# Editing a nanobody against a bacterial FMN reductase-like protein

The starting design is a nanobody modelled against a bacterial NADPH-dependent FMN reductase-like domain-containing protein, which it meets with its three CDR loops and part of its framework.

Target sequence: MKRRYSMKLEKFLEEISPLISDKDTLAVNASPREAGNCRKMTALINKDIAGSSAVNLKDFDIKPCLGCLSCVAGHCLQKDDFGKLIKLIQDRRVLIIISPVFFTSIPAQLKALIDRCQVYWTNKLKPVRHCDGYFVLIGEQSKDYLDCASRPVKACFNTLGITHKGSYYILNNEIA

Starting nanobody: EVQLVESGGGLVQAGGSLRLSCVASGIIVSDYILAWYRQPPGNERDWVATIKGDKLYYADSVKGRFTVSRDNAKNTLYLQMNSLEPEDTATYYCWDLYYYIWGQGTLVTVSS

Structure prediction before any mutation:
């Protein structure tokens, strides 16, 4: 296979559009930024989705996992927005996570969400069914960041019961 | 629609007993991991007990005094509270791991 680390925006939109059109899709923007290319990409994807089915992860108060192991006893001590976000995901047929590259990987806010899924992993409980998952990474350089950044996202999808269907890397200059 | 509805709270004298109920709809209690939490007045919510299949887990503060059980025919989770103490005064909540949802709570007041 040719070593292509990034995809042209037009090709990406051609590939993703039929996969999300007429589907009950949730787009999750994982960027902590108030503005930028992750928000622009979210808007581009969302125009092919019926209704407003997009959220910004920064708007959810989701604290990092404490590592306390309370999940062995089937519970989590944290009282925040984690459950609210899980509930939004559970009824969807498609989940798309859009993320910038932060230090060769995903931002801490997205990793915090992923780590909080430990309670589902520990109890062998998959809270989501019949959902296809996509990951869209946006960055500055044509490097193989997608492999590194996608691994925790794929693990999160598997833990939640979401079928990973594709991962895509788009350069910032394709969106601007 | 998934709902958890707690009941059975009230005023009870120290040393007394009370049984709380959590009626579930939209989930089958025998198939799910369910827990009781409590929130003392002016304090944060604390874990009390969990039922996970045939396994029962209890916070140290309630071991030997509280018992979790279920009635599958009524799709109901119970919390039997014996030897109640004033520090057990709290709003008690039922919680479900799968949907990560809470009931509305039921108030238990233990007077000295």

Residues are numbered sequentially along each chain, without an antibody numbering scheme. The nanobody's Y37, W47, T50, Y57 and W95 gather around the target stretch from A73 to C76, while its I33 and K52 reach target N123. In CDR3, L97 and Y98 cover the target region from V119 to P127, and Y100 rests on a target helix at F82 and G83.

All structures here are computed rather than measured, as is every verdict on whether an edit strengthens, weakens or maintains binding. Each design is compared with the reference, the best design up to that point.

## 1. I33->T + Y57->R + Y100->L

In the starting nanobody, I33 of CDR1 touches target N123, Y57 of CDR2 touches target A73, and Y100 lies against target F82 and G83. The design ranks far lower, and the start remains the reference. No reliable binding pose emerges. Losing two aromatic rings may cost packing, but the three edits cannot be separated.

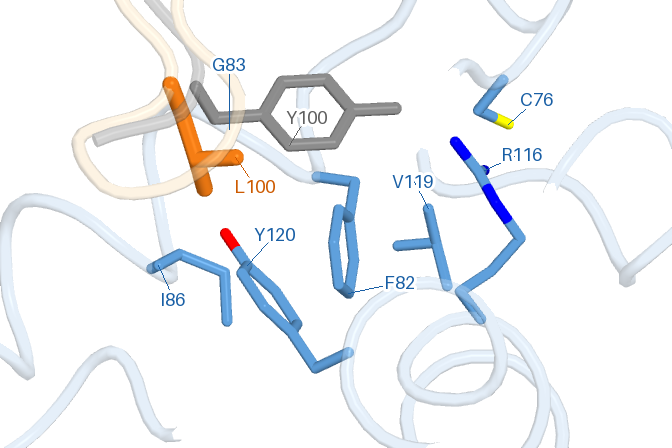
Y100->L laid onto the reference pose, with the old side chain gray, the new one orange, and target residues including F82, G83 and Y120 blue. These views use one predicted model apiece and draw its polar contacts as dashes; only those that persist from model to model count as bonds in the text.

## 2. Y98->R

Y98 in CDR3 leans on target L125 and P127, and its backbone hydrogen-bonds to target Q90. The edit is predicted to be beneficial, making this design the reference.

R98 keeps the Q90 bond and the L125 contact, but leaves P127 and puts a positive charge near target R129, which hardly explains a gain. The benefit may arise elsewhere. Nanobody D46 gains a salt bridge to target K79, K52 bonds to the backbone of target V72, and L97 reaches target G74, although framework Y37 and R45 lose some packing.

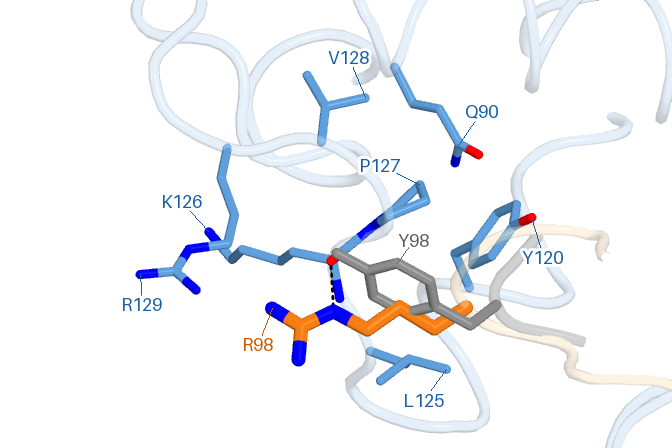
Y98->R beside target Q90, L125, P127 and R129.

## 3. I33->V + Y57->F + Y100->W

Nanobody I33 contacts target N123, Y57 now covers target V72 and A73, and Y100 meets target F82 and G83. This combination ranks higher, and all three edits carry forward.

V33 contacts target G74 and L125 instead, and F57 keeps the tyrosine's partners. W100 retains F82 and G83 and adds target K87 and Y120, while R98 loses its bond to target Q90. The larger indole ring plausibly helps by bridging two target helices, though its contribution is not isolated.

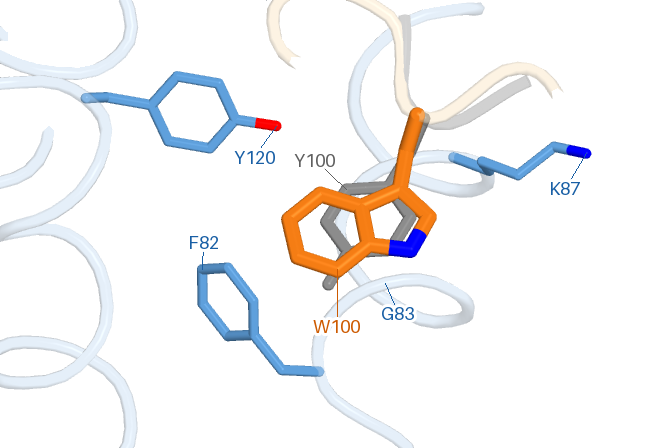
Y100->W among target F82, G83, K87 and Y120.

## 4. L97->F

L97 in CDR3 nestles among target G74, V119, Y120, N123 and L125, with its backbone hydrogen-bonded to Y120. Phenylalanine is computed to be strongly unfavorable, so leucine stays. The variant cannot be placed with confidence. Both side chains are hydrophobic, suggesting that the site also selects for shape and accommodates a rigid ring poorly.

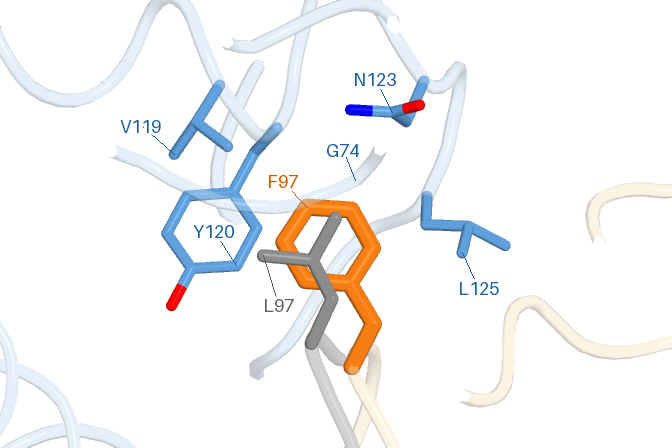
L97->F with target G74, V119, Y120, N123 and L125.

## 5. L97->N

The same leucine, set against target V119, Y120 and L125, becomes a polar residue of similar size. This design is predicted to bind much more weakly and is dropped. It has no trustworthy pose, but burying an amide among largely nonpolar neighbors would be costly. Together with phenylalanine, it suggests that both shape and hydrophobicity matter here.

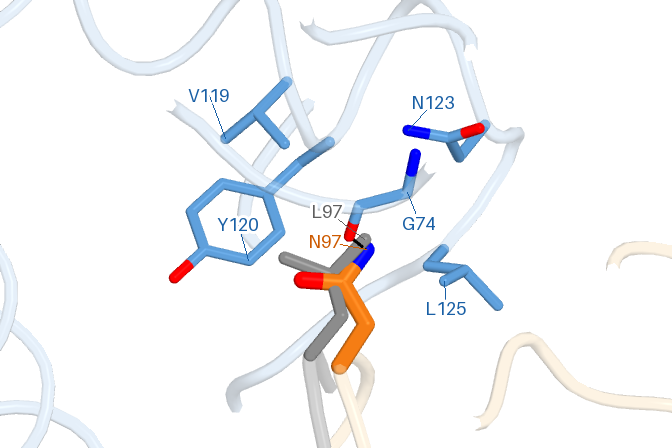
L97->N surrounded by target G74, V119, Y120, N123 and L125.

## 6. V33->S + T50->L + W100->Q

Nanobody V33 touches target G74 and L125, T50 hydrogen-bonds to the backbone of target A73, and W100 spans target F82, G83, K87 and Y120. The result ranks far below the reference, with no dependable pose. Two nonpolar side chains turn polar and a bonding hydroxyl disappears, and any of these losses could be responsible.

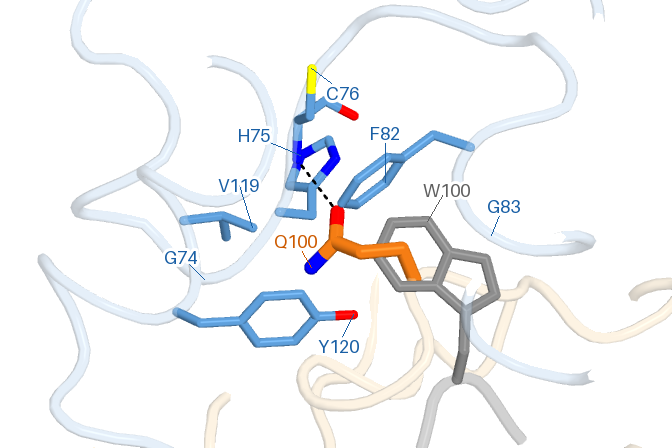
W100->Q near target F82, G83, V119 and Y120.

## 7. T50->N

T50 in CDR2 both rests against target A73 and hydrogen-bonds to its backbone. Asparagine is predicted to be deleterious, and threonine is retained.

N50 preserves the bond but loses the packing. Nanobody W47 also parts from target A73, and W100 from target Y120. Threonine's compact, branched shape probably provides a fit that a hydrogen bond alone cannot.

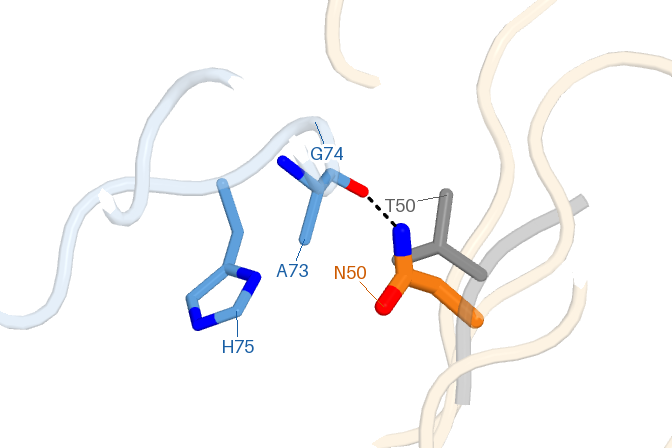
T50->N next to target A73, G74 and H75.

## 8. R98->Q + Y99->W + I101->L

In CDR3, R98 now touches target L125 and bonds to the backbone of target K126, still close to target R129. Y99 lies on target Q90, and I101 grazes target K87. The set is computed to be favorable and becomes the reference.

Q98 keeps the L125 and K126 interactions without the like-charge pairing. W99 trades Q90 for target P127 and R129, and its backbone bonds to K87, which L101 still only brushes. Relieved repulsion and new ring packing may both contribute.

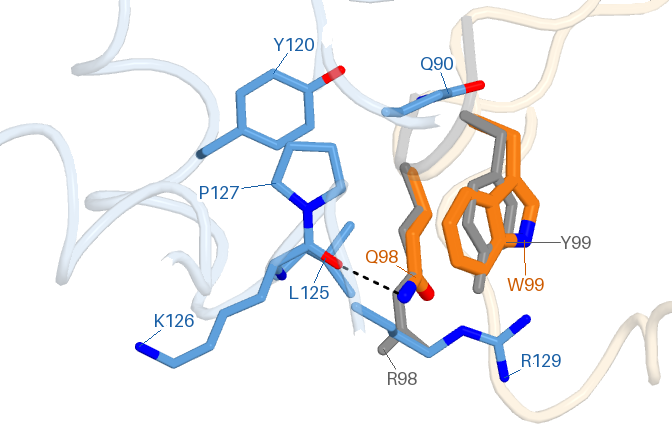
R98->Q + Y99->W with target Q90, L125, K126, P127 and R129.

## 9. V33->W + F57->L + L97->V

Nanobody V33 and L97 share target G74 and L125 as partners, while F57 covers target V72 and A73. Predicted binding is much weaker, and the reference stands. The pose is uncertain, but tryptophan could crowd the shared site, and valine may fall short of the surfaces that leucine reaches.

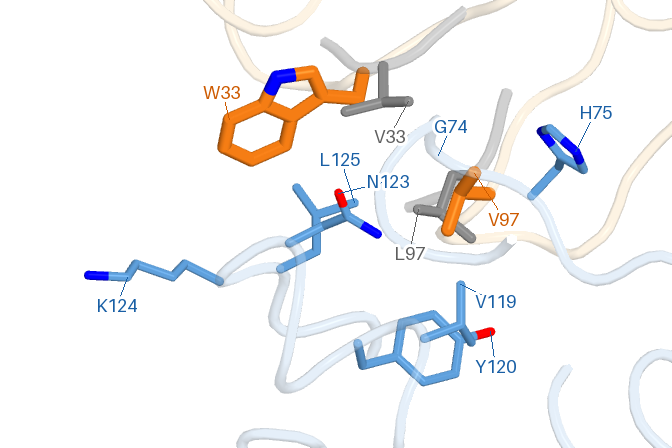
V33->W + L97->V around target G74, Y120, N123 and L125.

## 10. W95->Y + Q98->M + W99->T

Within CDR3, W95 contacts target H75, Q98 engages target L125 and K126, and W99 lies over target P127 and R129. Together the edits are predicted to be strongly deleterious and are discarded. No convincing complex is modelled. Replacing two tryptophans with smaller residues may remove too much contact surface, and methionine lacks glutamine's hydrogen-bonding amide.

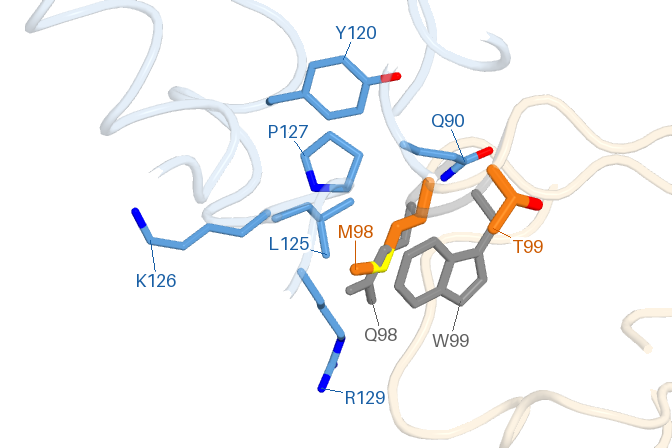
Q98->M + W99->T beside target L125, K126, P127 and R129.

## 11. F57->V + L97->N + W99->M

Nanobody F57 sits on target V72 and A73, L97 fills the site around target Y120, and W99 meets target P127 and R129. The design ranks far lower and gives no reliable contacts. Asparagine at 97 is highly unfavorable alone in design 5 and could account for this, so little can be learned about the other edits.

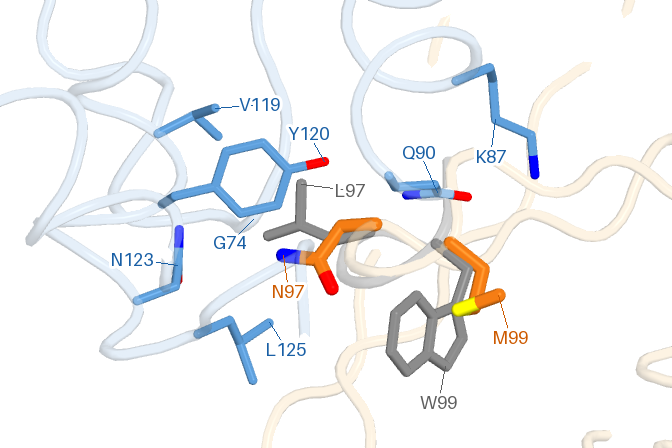
L97->N + W99->M laid onto the reference pose, near target K87, Q90, Y120 and L125.

## 12. V33->R + T50->E + F57->I

Nanobody V33, T50 and F57 line the target segment from V72 to G74, with T50 bonded to its backbone. This trio is computed to be highly unfavorable and is set aside. Its placement is unresolved. The segment offers no charged side chains to compensate for burying arginine or glutamate, which may explain the result.

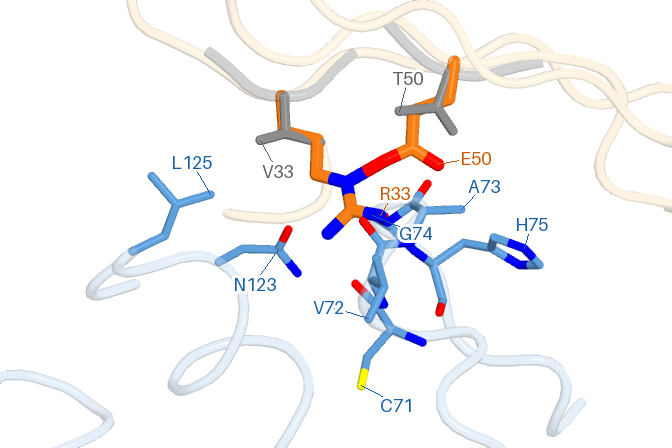
V33->R + T50->E overlaid on the reference pose, with target V72, A73, G74 and L125.

## 13. V33->M + W99->I + W100->R

Nanobody V33 meets target G74 and L125, W99 covers target P127 and R129, and W100 reaches target F82, G83, K87 and Y120. Much weaker binding is predicted, leaving the reference unchanged. With no credible pose the cause is uncertain, but two broad rings are gone, and R100 could be repelled by target K87.

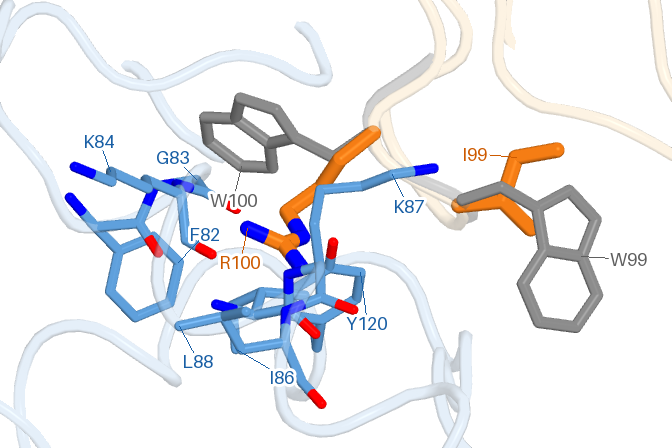
W99->I + W100->R superimposed on the reference pose, by target F82, G83, K87 and Y120.

## 14. V33->A

V33 in CDR1 fits against target G74 and L125. The alanine design ranks lower, so valine stays. A33 loses G74 and only skims L125, although nanobody Q98 gains packing against target K126. Valine's extra carbons appear to fill space that alanine leaves open.

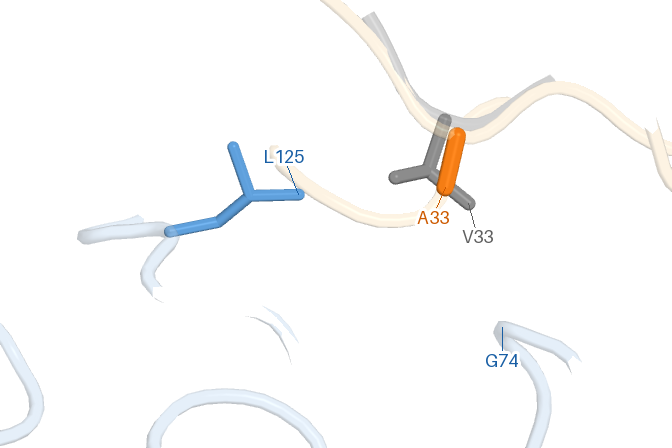
V33->A facing target G74 and L125.

## 15. T50->N + K52->R + I101's replacement L101->K

Nanobody T50 bonds to the backbone of target A73, K52 bonds to target N123 and the backbone of target V72, and L101 lightly touches target K87. The combination is predicted to be strongly deleterious and is not kept. No pose is well supported. The drop exceeds that of T50->N alone, hinting at an added cost from the bulkier R52 or from placing K101 near target K87.

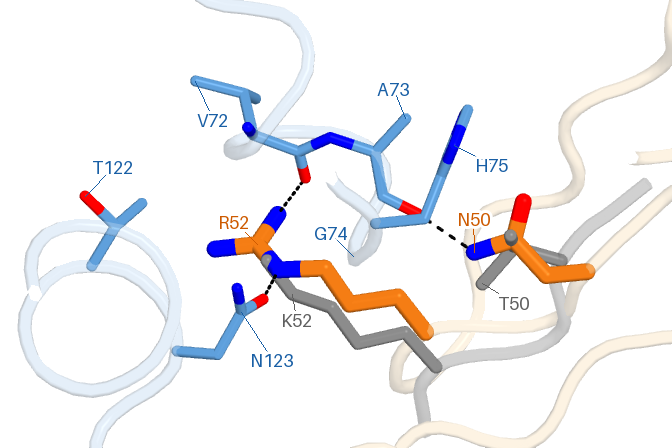
T50->N + K52->R near target V72, A73 and N123.

## 16. V33->L + T50->S + L97->Y

Nanobody V33 contacts target G74 and L125, T50 holds target A73, and L97 lies among target G74, V119, Y120, N123 and L125. This design ranks far below the reference and cannot be positioned reliably. A ring at 97 is a likely cause, given design 4, though the other edits may also disturb the fit.

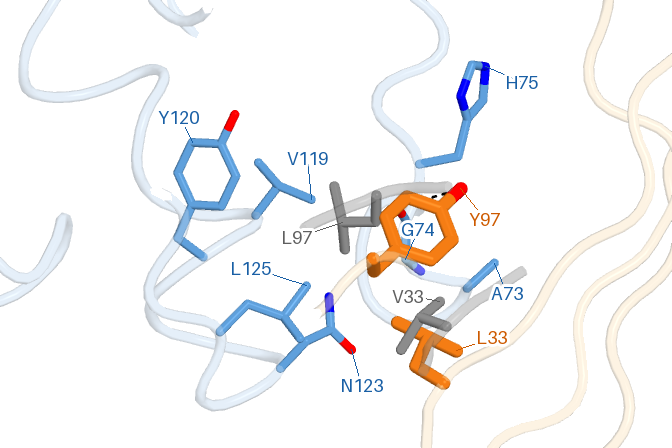
V33->L + L97->Y with target G74, V119, Y120, N123 and L125.

## The best design and what the target favors

Design 8 is the best overall and ranks far higher than the start, with a confidently modelled interface. Relative to the start, it carries I33->V + Y57->F + Y98->Q + Y99->W + Y100->W + I101->L.

Final nanobody: EVQLVESGGGLVQAGGSLRLSCVASGIIVSDYVLAWYRQPPGNERDWVATIKGDKLFYADSVKGRFTVSRDNAKNTLYLQMNSLEPEDTATYYCWDLQWWLWGQGTLVTVSS

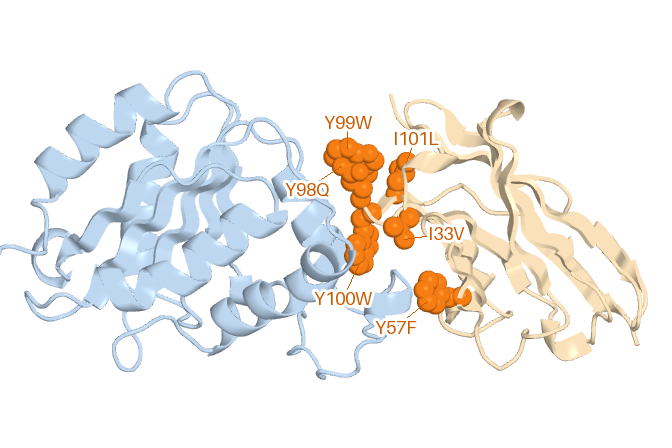
The final complex, with the target pale blue, the nanobody pale orange, and side chains that differ from the start as orange spheres.

The predictions favor closely fitted aliphatic side chains around target G74 and L125, namely leucine at nanobody position 97 and valine at 33. At position 50 they favor threonine, which combines packing with a hydrogen bond to the backbone of target A73. Single edits support all three preferences.

Evidence from combined edits favors tryptophan at 100 between target F82 and Y120, tryptophan at 99 over target P127 and R129, a neutral hydrogen-bonding residue at 98, and an aromatic ring at 57. Nanobody W47 and W95 on target H75, K52 bonded to target V72 and N123, and acidic E44 and D46 paired with target K79 round out the modelled interface, though none is edited alone.

The predictions argue against a ring or a polar amide at 97, trimming 33 to alanine, and asparagine at 50. More tentatively, they discourage shrinking the CDR3 tryptophans or adding charges against the target's V72 to G74 segment.